Nanobody design against a bacterial thioredoxin family protein

Target sequence: MKVTIQYFEGCPHWRIADARLRSVLRDLSRNDVHVSLELIESPDHAARVGFHGSPTVLVDGRDPFATGAEPGGMTCRVYATEEGRQGAPTEAQLRTLFTDDKVRNPPN

Starting nanobody, numbered sequentially along the chain: DVQLVESGGGLVQAGGSLRVSCAASGRISFVIIMGWFRQAPGKEREFVAAINRVVGSTYYADSVKGRFTISRDSAKNTVYLQMNSLKPEDTAVYYCAARNTGELEGLGDPSKYDYWGQGTQVTVSS

Predicted complex (target, then binder):
């Protein structure tokens, strides 16, 4: 499983998203998940990848937070959360993506 | 792969209440929207309710608004449909379904759901 955090320098909340994601994966013992960062360097780059704003969390190339209403482009993304609007997903939201009721294939 | 298992169906008198549950397992990152459809004999499947289990937003068919509540237990990958003020016309097989996207287009369209449970019977007697 690959998770990519897409960001641009103008919106620093990617650091919060990265820290939260790594904390969640550690708590869940998800050593099988590879996290990478992708810097979005220009509006043209953003358009080519369909960037939903900074930060974006892709799970195997899919944005689990997308609703279809994202403005996109070189923008700071706002997440609706149980704690109000934030610049990054909460740990609780991220946890919903990686929690499995059964450890069918424990990490080896 | 994703598996959905419904439970909690049964027989109830009109005006009564019932809660059905759907537990998701497998590739949980593929389970973004979980929802309920129902099918009465001789009718097409119709949308009942959905929840985005990542964001928490909820959606209801007009016929159930104010009577049904969809909720989630994030720790157990389970959603619940609390059905209150039940009517005989609520009698159907209730199916749990899931989508791998949070996009709202097609929310009420069964063909837009990637995973399905086996269904649980809800019967409301008059």
């Amino acid at each position: 499983m690959k998770v990519t955090i897409q960001y641009f320098e103008g919106c620093p909340h990617w650091r919060i998203a990265d820290a939260r994601l790594r904390s969640v994966l550690r708590d869940l013992s998800r050593n099988d998940v590879h996290v990478s960062l992708e810097l979005i360097e220009s509006p043209d780059h953003a358009a080519r990848v369909g960037f939903h704003g900074s930060p974006t969390v892709l799970v195997d190339g899919r944005d689990p937070f997308a609703t279809g209403a994202e403005p996109g482009g070189m923008t700071c993304r706002v997440y609706a959360t149980e704690e109000g609007r934030q610049g990054a997903p909460t740990e609780a939201q991220l946890r919903t993506l990686f929690t499995d009721d059964k450890v069918r294939n424990p990490p080896n | 792969d994703v598996q959905l298992v419904e439970s909690g169906g049964g027989l109830v008198q009109a005006g009564g209440s019932l809660r059905v549950s759907c537990a998701a397992s497998g590739r949980i990152s593929f389970v973004i929207i979980m929802g309920w459809f129902r099918q009465a004999p001789g009718k097409e499947r119709e949308f009942v309710a959905a929840i985005n289990r990542v964001v928490g937003s909820t959606y209801y068919a007009d016929s159930v608004k104010g009577r049904f509540t969809i909720s989630r237990d994030s720790a157990k990958n389970t959603v619940y449909l609390q059905m209150n003020s039940l009517k005989p016309e609520d009698t159907a097989v209730y199916y749990c379904a899931a989508r791998n996207t949070g996009e709202l287009e097609g929310l009420g369209d069964p063909s837009k759901y990637d995973y399905w449970g086996q269904g649980t019977q809800v019967t409301v007697s008059s």

Nothing here is measured in a laboratory: every structure and every outcome is a computed prediction.

Candidate 1. The binder's Val55, in CDR2, only grazes target Ala80 and Gln93. Does Val55 to Pro make the nanobody bind better? Prediction: No, it binds far worse, and the starting design remains the parent. No reliable complex emerges. Losing such light contacts hardly explains this, but proline restricts the backbone and may distort the loop here.

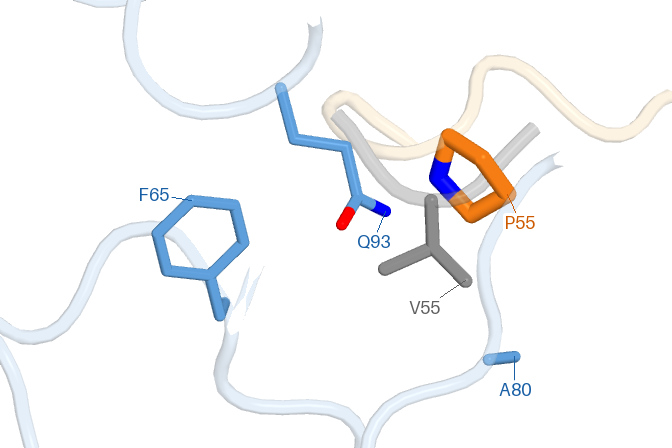
Val55 to Pro beside target Phe65, Ala80 and Gln93, with the old side chain gray, the new one orange and target residues blue. Throughout, dashed lines are the polar contacts of just the one model drawn; the text counts only contacts that most of the models share.

Candidate 2. The binder's Val54, in CDR2, rests against target Phe65 and Leu97, while Gly102, in CDR3, brushes target Ala66 and Thr67. Do Val54 to Ile and Gly102 to Asn improve recognition? Prediction: No, recognition worsens greatly, and the parent stays. The binding position becomes uncertain. Both replacements add bulk, so crowding is plausible, but neither can be singled out.

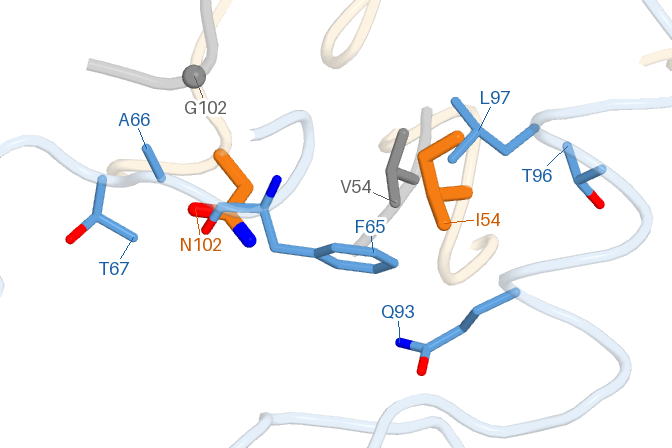
Val54 to Ile and Gly102 to Asn, with target Phe65, Ala66, Thr67, Gln93, Thr96 and Leu97.

Candidate 3. In CDR1, Ser29 lightly touches target Met1, Val59 and Leu97, and Phe30 lies against target Arg62. If the parent acquires Ser29 to Asn and Phe30 to Val, which way does binding move? Prediction: Sharply downward, so both are dropped. No convincing arrangement forms. Valine cannot offer arginine the broad face of an aromatic ring, although the asparagine may also be responsible.

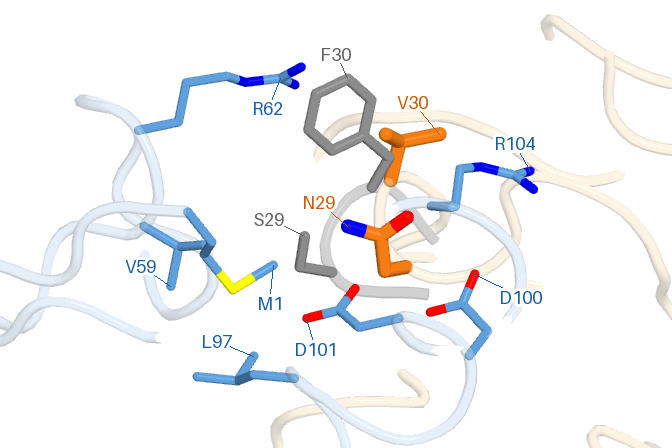
Ser29 to Asn and Phe30 to Val, with target Met1, Val59, Arg62, Leu97, Asp100, Asp101 and Arg104.

Candidate 4. Ile28, in CDR1, skims target Thr96, Leu97, Thr99 and Asp100. Arg53, in CDR2, leans on target Thr96 and hydrogen-bonds to its backbone. Are Ile28 to Tyr and Arg53 to Gln bad news for binding? Prediction: Yes, binding suffers badly, and the parent is kept. The nanobody cannot be placed with confidence. Glutamine may be too short to reach the target backbone, or tyrosine too bulky for its site.

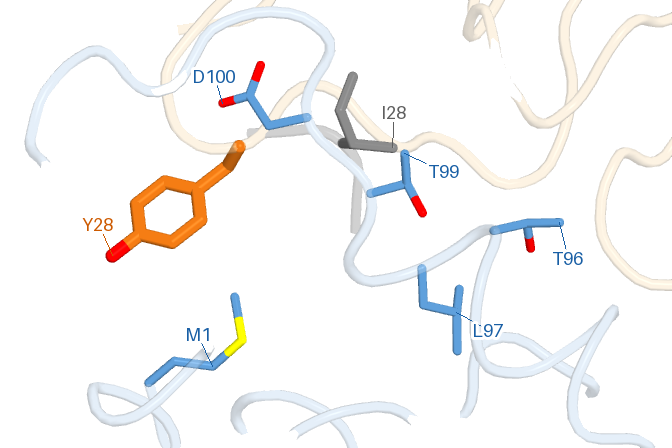
Ile28 to Tyr, laid onto the parent's pose, with target Met1, Thr96, Leu97, Thr99 and Asp100.

Candidate 5. Ile28 has the same faint contacts, and the binder's Ile32, also in CDR1, sits against target Pro64. Do Ile28 to Arg and Ile32 to Phe compromise recognition? Prediction: Yes, severely, and neither is retained. There is no dependable complex to inspect. Arginine might seem suited to the nearby target Asp100, but any benefit is invisible alongside the phenylalanine.

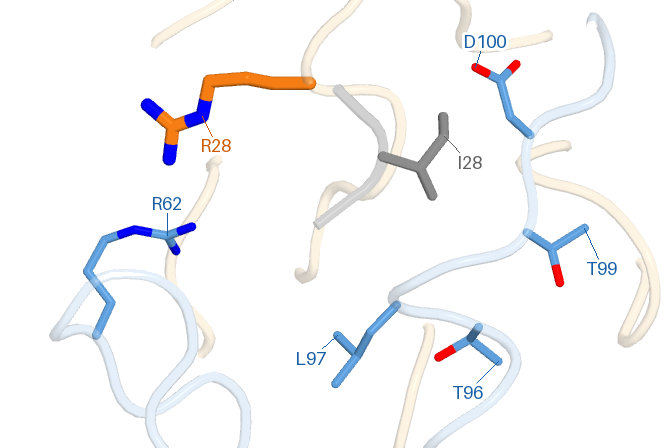
Ile28 to Arg, laid onto the parent's pose, with target Arg62, Thr96, Leu97, Thr99 and Asp100.

Candidate 6. The binder's Arg53 holds target Thr96, and its Gly102 just reaches target Ala66 and Thr67. Should a variant with Arg53 to Lys and Gly102 to Leu bind worse than the parent? Prediction: Yes, much worse, so the parent stands. No stable placement appears. Lysine keeps the charge but lacks arginine's flat hydrogen-bonding group, while leucine removes glycine's backbone freedom. Either could matter.

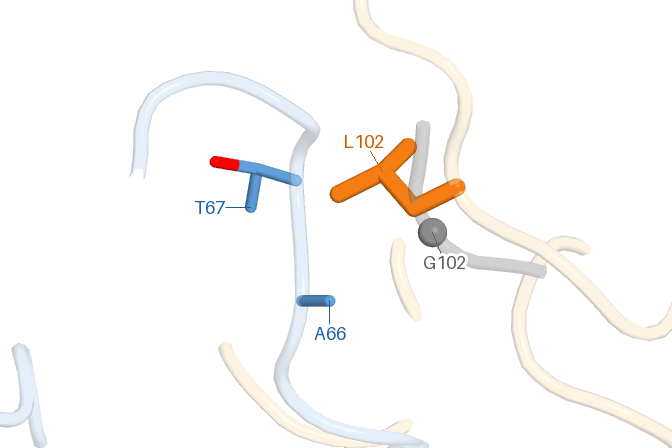
Gly102 to Leu, laid onto the parent's pose, with target Ala66 and Thr67.

Candidate 7. The binder's Ile32 makes a nonpolar contact with target Pro64. Does Ile32 to Leu, on its own, make the nanobody bind better? Prediction: No, it binds far worse, and isoleucine stays. The complex is no longer credibly modelled. The two side chains have the same size and differ in where they branch, which suggests that shape matters here beyond hydrophobicity.

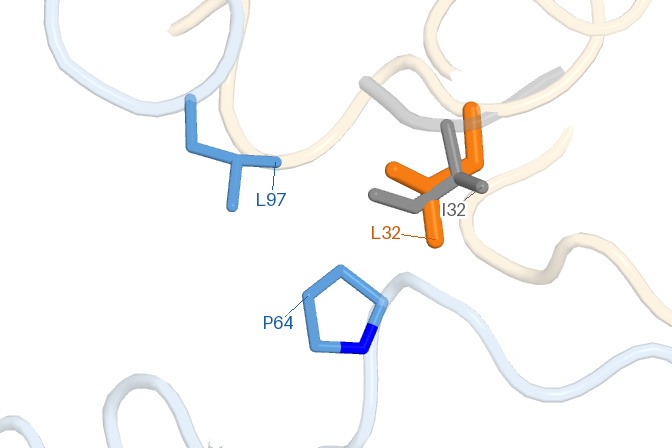
Ile32 to Leu, with target Pro64 and Leu97.

Candidate 8. The binder's Val54 meets a hydrophobic patch formed by Phe65, in a target loop, and Leu97, in a target helix. Does Val54 to Pro improve recognition? Prediction: Yes, recognition improves, and this becomes the parent. Pro54 keeps both contacts and adds a hydrogen bond from its backbone to target Gln93. Its compact ring probably suits the patch while holding CDR2 in a useful shape. The same residue fares very differently at neighboring position 55.

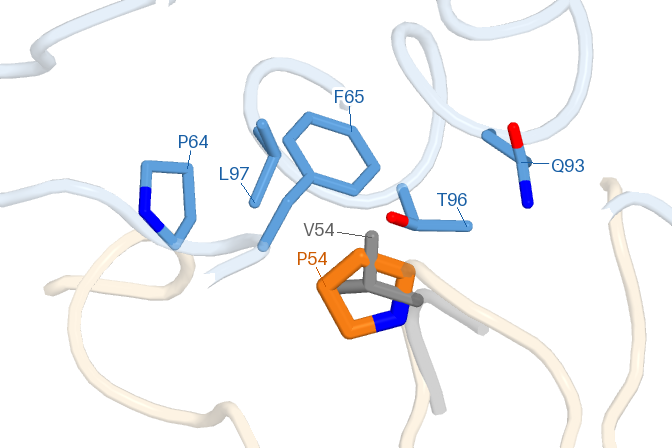
Val54 to Pro, with target Pro64, Phe65, Gln93, Thr96 and Leu97.

Candidate 9. In the new parent, Ile32 still contacts target Pro64, and Arg53 still bonds to and rests on target Thr96. With Ile32 to Leu and Arg53 to Leu, which way does binding move? Prediction: Steeply downward, and both are discarded. No trustworthy complex results. Leu53 cannot make a side-chain hydrogen bond, but Leu32 alone is very damaging in candidate 7 and could account for the loss.

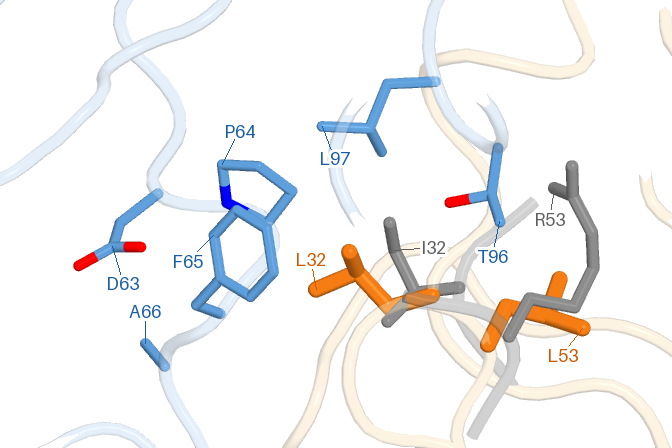
Ile32 to Leu and Arg53 to Leu, laid onto the parent's pose, with target Asp63, Pro64, Phe65, Ala66, Thr96 and Leu97.

Candidate 10. Glu103, in CDR3, lies against target Thr67. Is Glu103 to Tyr bad news for binding? Prediction: No, binding rises, and Tyr103 joins Pro54 in the parent. The tyrosine spreads over target Ala66, Thr67 and Gly68. These small, uncharged loop residues offer glutamate no charged partner, and a broad ring likely covers them better.

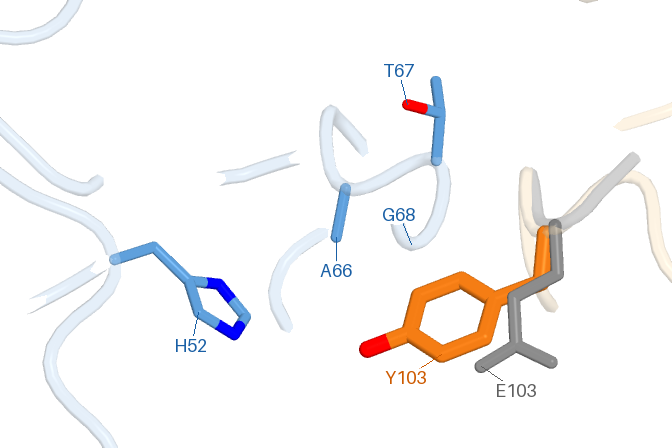
Glu103 to Tyr, with target His52, Ala66, Thr67 and Gly68.

Candidate 11. Gly26, in CDR1, hydrogen-bonds through its backbone to target Asp100, while Val55 grazes target Phe65, Ala80 and Gln93. Do Gly26 to Arg and Val55 to Phe compromise recognition? Prediction: Yes, heavily, and the parent is unchanged. The binding position is unresolved. Position 26 may need glycine's flexibility, or position 55 may lack room for a large ring.

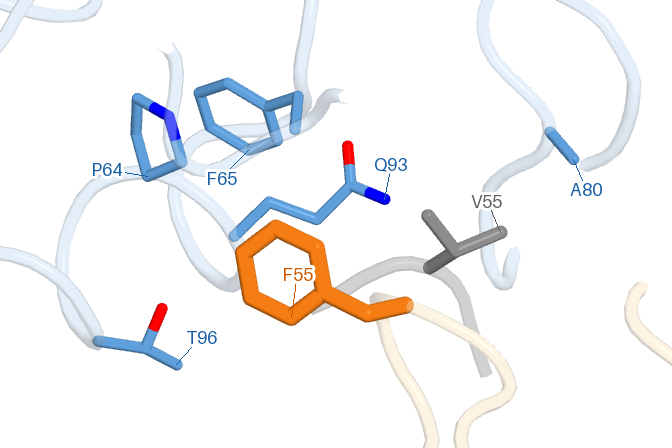
Val55 to Phe, with target Pro64, Phe65, Ala80, Gln93 and Thr96.

Candidate 12. The binder's Ser29 now shares a backbone-to-backbone hydrogen bond with target Leu97, and Leu104, in CDR3, only brushes target Thr67. Should Ser29 to Thr with Leu104 to Ile bind worse than the parent? Prediction: Yes, far worse, and neither is kept. Thr29 rests on target Met1 in place of the Leu97 bond, and Ile104 remains marginal at Thr67. The binder's Asn100 gains a backbone hydrogen bond to target Arg62, but Pro54 loses its bond to Gln93. Both new side chains branch close to the backbone, and either may shift the fit.

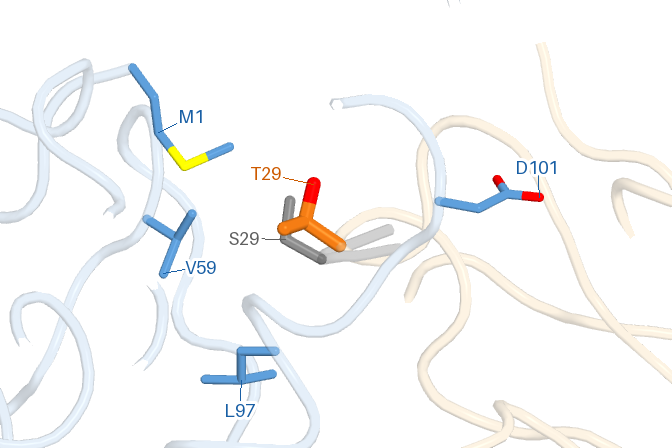
Ser29 to Thr, with target Met1, Val59, Leu97 and Asp101.

Candidate 13. Arg27, in CDR1, makes slight contact with target Asp100 and Asp101, and Tyr103 covers target Ala66 through Gly68. Do Arg27 to Ile and Tyr103 to His make the nanobody bind better? Prediction: No, it binds far worse, so the parent stays. No reliable complex forms. One replacement removes a positive charge beside acidic residues and the other shrinks the ring, and their effects cannot be separated.

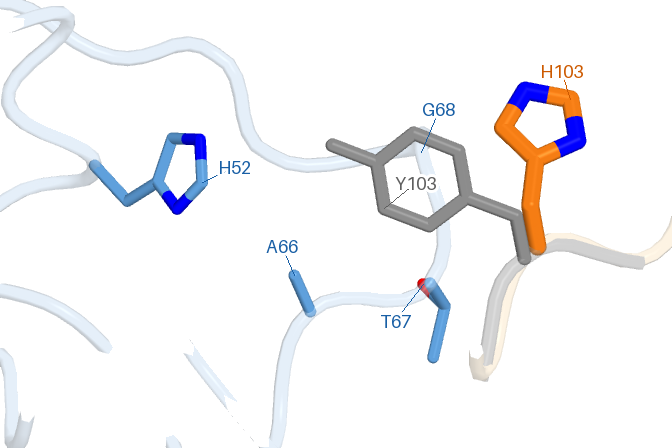
Tyr103 to His, laid onto the parent's pose, with target His52, Ala66, Thr67 and Gly68.

Candidate 14. In this parent, Ile28 rests on target Leu97 and Asp100, and Asn52, in CDR2, hardly reaches target Thr67. Do Ile28 to Met and Asn52 to His improve recognition? Prediction: Yes, recognition improves, and both pass into the parent. Met28 lies against target Thr99 and hydrogen-bonds through its backbone to Asp100. The binder's His52 bonds to the backbone of target Pro64. Gly26 and Leu104 gain backbone-to-backbone bonds with target Asp101 and Thr67 respectively, and Leu104 settles against Thr67. The pair seems to seat all three binder loops better, though this comparison cannot divide the credit.

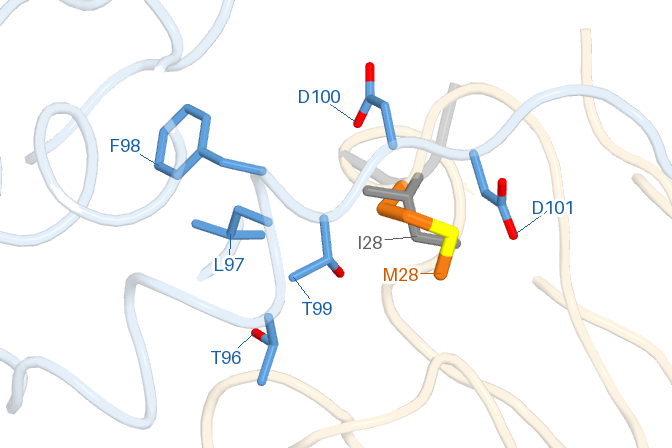
Ile28 to Met, with target Thr96, Leu97, Phe98, Thr99, Asp100 and Asp101.

Candidate 15. The binder's Gly102 remains at the fringe of target Ala66 and Thr67. If the parent acquires Gly102 to Arg, which way does binding move? Prediction: Far downward, and glycine is retained. Arg102 finds no lasting partner. Leu104 loses both its bond and its packing with target Thr67, and Pro54 loses contact with target Leu97. Glycine probably permits a CDR3 shape that side chains disturb, which also fits candidates 2 and 6.

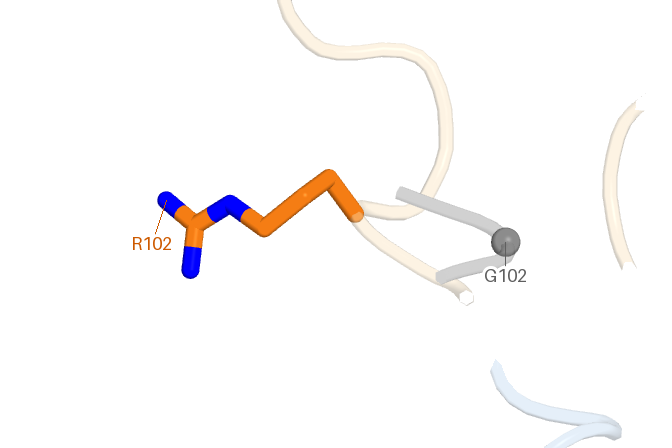
Gly102 to Arg, with the parent laid onto the new pose and no target residue close enough to draw.

Candidate 16. The binder's Met28 contacts target Thr99 and bonds through its backbone to Asp100. Is Met28 to Ile, with the binder's His52 left in place, bad news for binding? Prediction: Yes, binding suffers, and methionine stays. Ile28 only skims target Thr96, Leu97, Thr99 and Asp100. Three other hydrogen bonds to the target disappear: Gly26 to Asp101, Ser29 to Leu97 and His52 to Pro64. This isolates a contribution from methionine, whose flexible, unbranched chain may let CDR1 approach more closely.

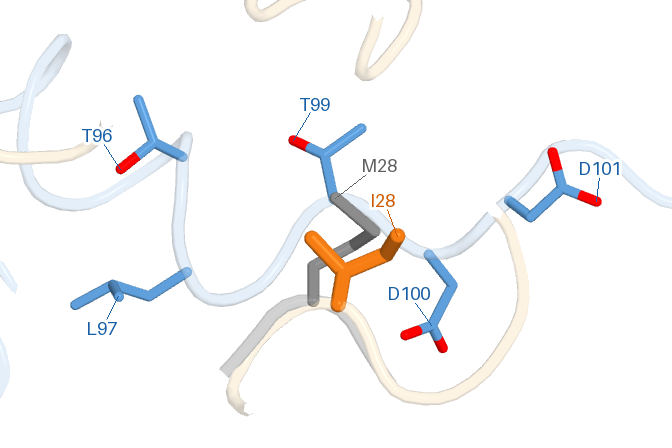
Met28 to Ile, with target Thr96, Leu97, Thr99, Asp100 and Asp101.

Candidate 17. The binder's Ile32 still sits against target Pro64. Does Ile32 to Phe, made alone, compromise recognition? Prediction: Yes, severely, so the parent stands. Phe32 reaches target Arg62 as well as Pro64, the binder's His52 bonds to the backbone of target Ala66, and Pro54 gains contact with Pro64. However, CDR1 loses the Gly26 bond to target Asp101, an Arg27 salt bridge to Asp60 and the Met28 contact with Thr99. The ring likely displaces the loop. Together with the leucine result, this suggests a site fitted to isoleucine's shape.

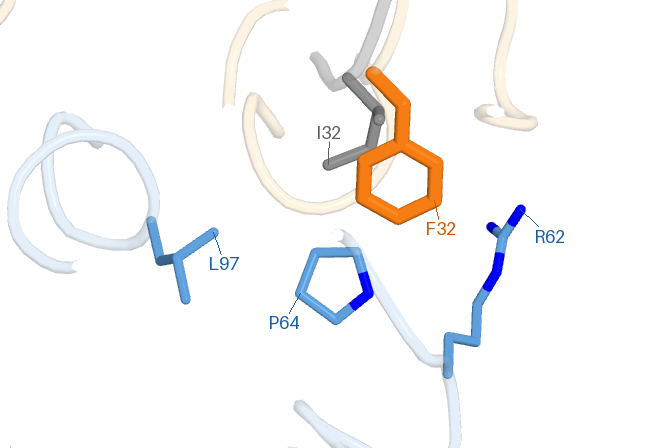
Ile32 to Phe, with target Arg62, Pro64 and Leu97.

Candidate 18. The binder's Met28 lies along target Thr99, with its backbone bonded to Asp100. Should Met28 to Phe bind worse than the parent? Prediction: Yes, much worse, and it is not adopted. Phe28 presses against target Thr99, Asp100 and Asp101, and the binder's His52 and Pro54 gain the same contacts as in candidate 17. Yet Gly26 and Ser29 lose their backbone bonds to the target, and Arg27 loses its salt bridge. A rigid ring seems to gain local contact at the expense of the surrounding polar links.

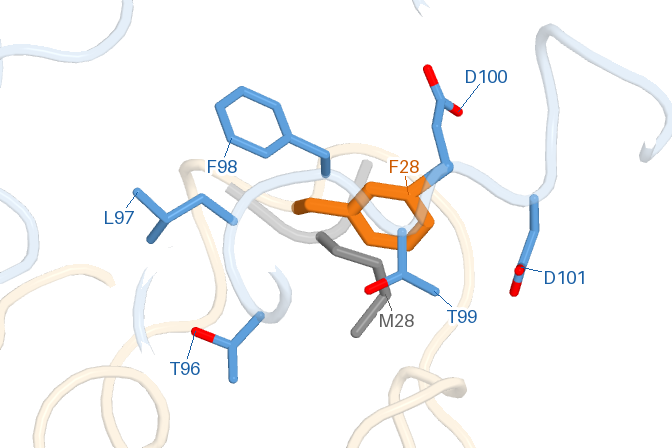
Met28 to Phe, with target Thr96, Leu97, Phe98, Thr99, Asp100 and Asp101.

The best design overall is candidate 14, carrying Ile28 to Met, Asn52 to His, Val54 to Pro and Glu103 to Tyr. It is predicted to bind far better than the starting nanobody, with a confidently modelled interface.

Final sequence: DVQLVESGGGLVQAGGSLRVSCAASGRMSFVIIMGWFRQAPGKEREFVAAIHRPVGSTYYADSVKGRFTISRDSAKNTVYLQMNSLKPEDTAVYYCAARNTGYLEGLGDPSKYDYWGQGTQVTVSS

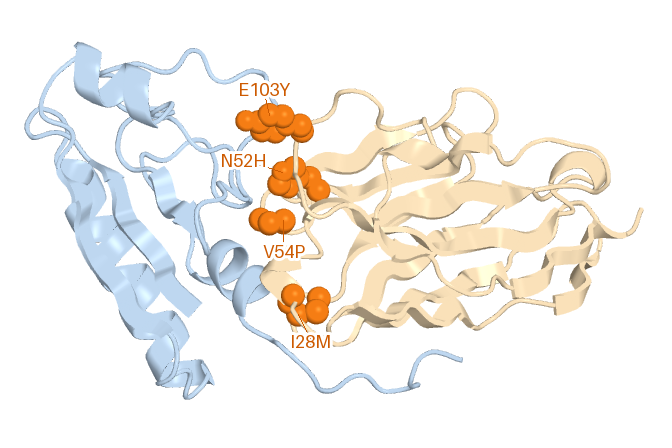
The final complex, with the target pale blue, the binder pale orange and the side chains that differ from the start shown as orange spheres.

The predictions favor a binder that combines close packing with hydrogen bonds to this target's exposed backbone. In CDR1, they favor flexible, nonpolar Met28 against target Thr99 and the particular shape of Ile32 against Pro64. Around these, Gly26 and Ser29 pair with the backbone of target Asp101 and Leu97, positive Arg27 meets Asp60, and aromatic Phe30 covers Arg62. Framework residues extend this side, with Gln3 on target Val103, Ser25 on Arg104 and Asn77 bonded to Thr99.

In CDR2, the predictions favor compact Pro54 on target Phe65 and Leu97, with its backbone and that of Val55 bonding to Gln93. The hydrogen-bonding side chains of the binder's His52 and Arg53 reach the backbone of target Pro64 and Thr96. In CDR3, they favor Gly102 followed by the broad ring of Tyr103 over target Ala66 through Gly68, with Leu104 against Thr67. The evidence is weaker for positions 26, 27, 29, 30, 52, 53 and 104, which are only ever changed in pairs.

The predictions disfavor phenylalanine at binder positions 28 and 32, leucine at 32, proline at 55 and arginine at 102. More broadly, they argue against added bulk that gains a local contact while pulling CDR1 away from its hydrogen bonds and salt bridge.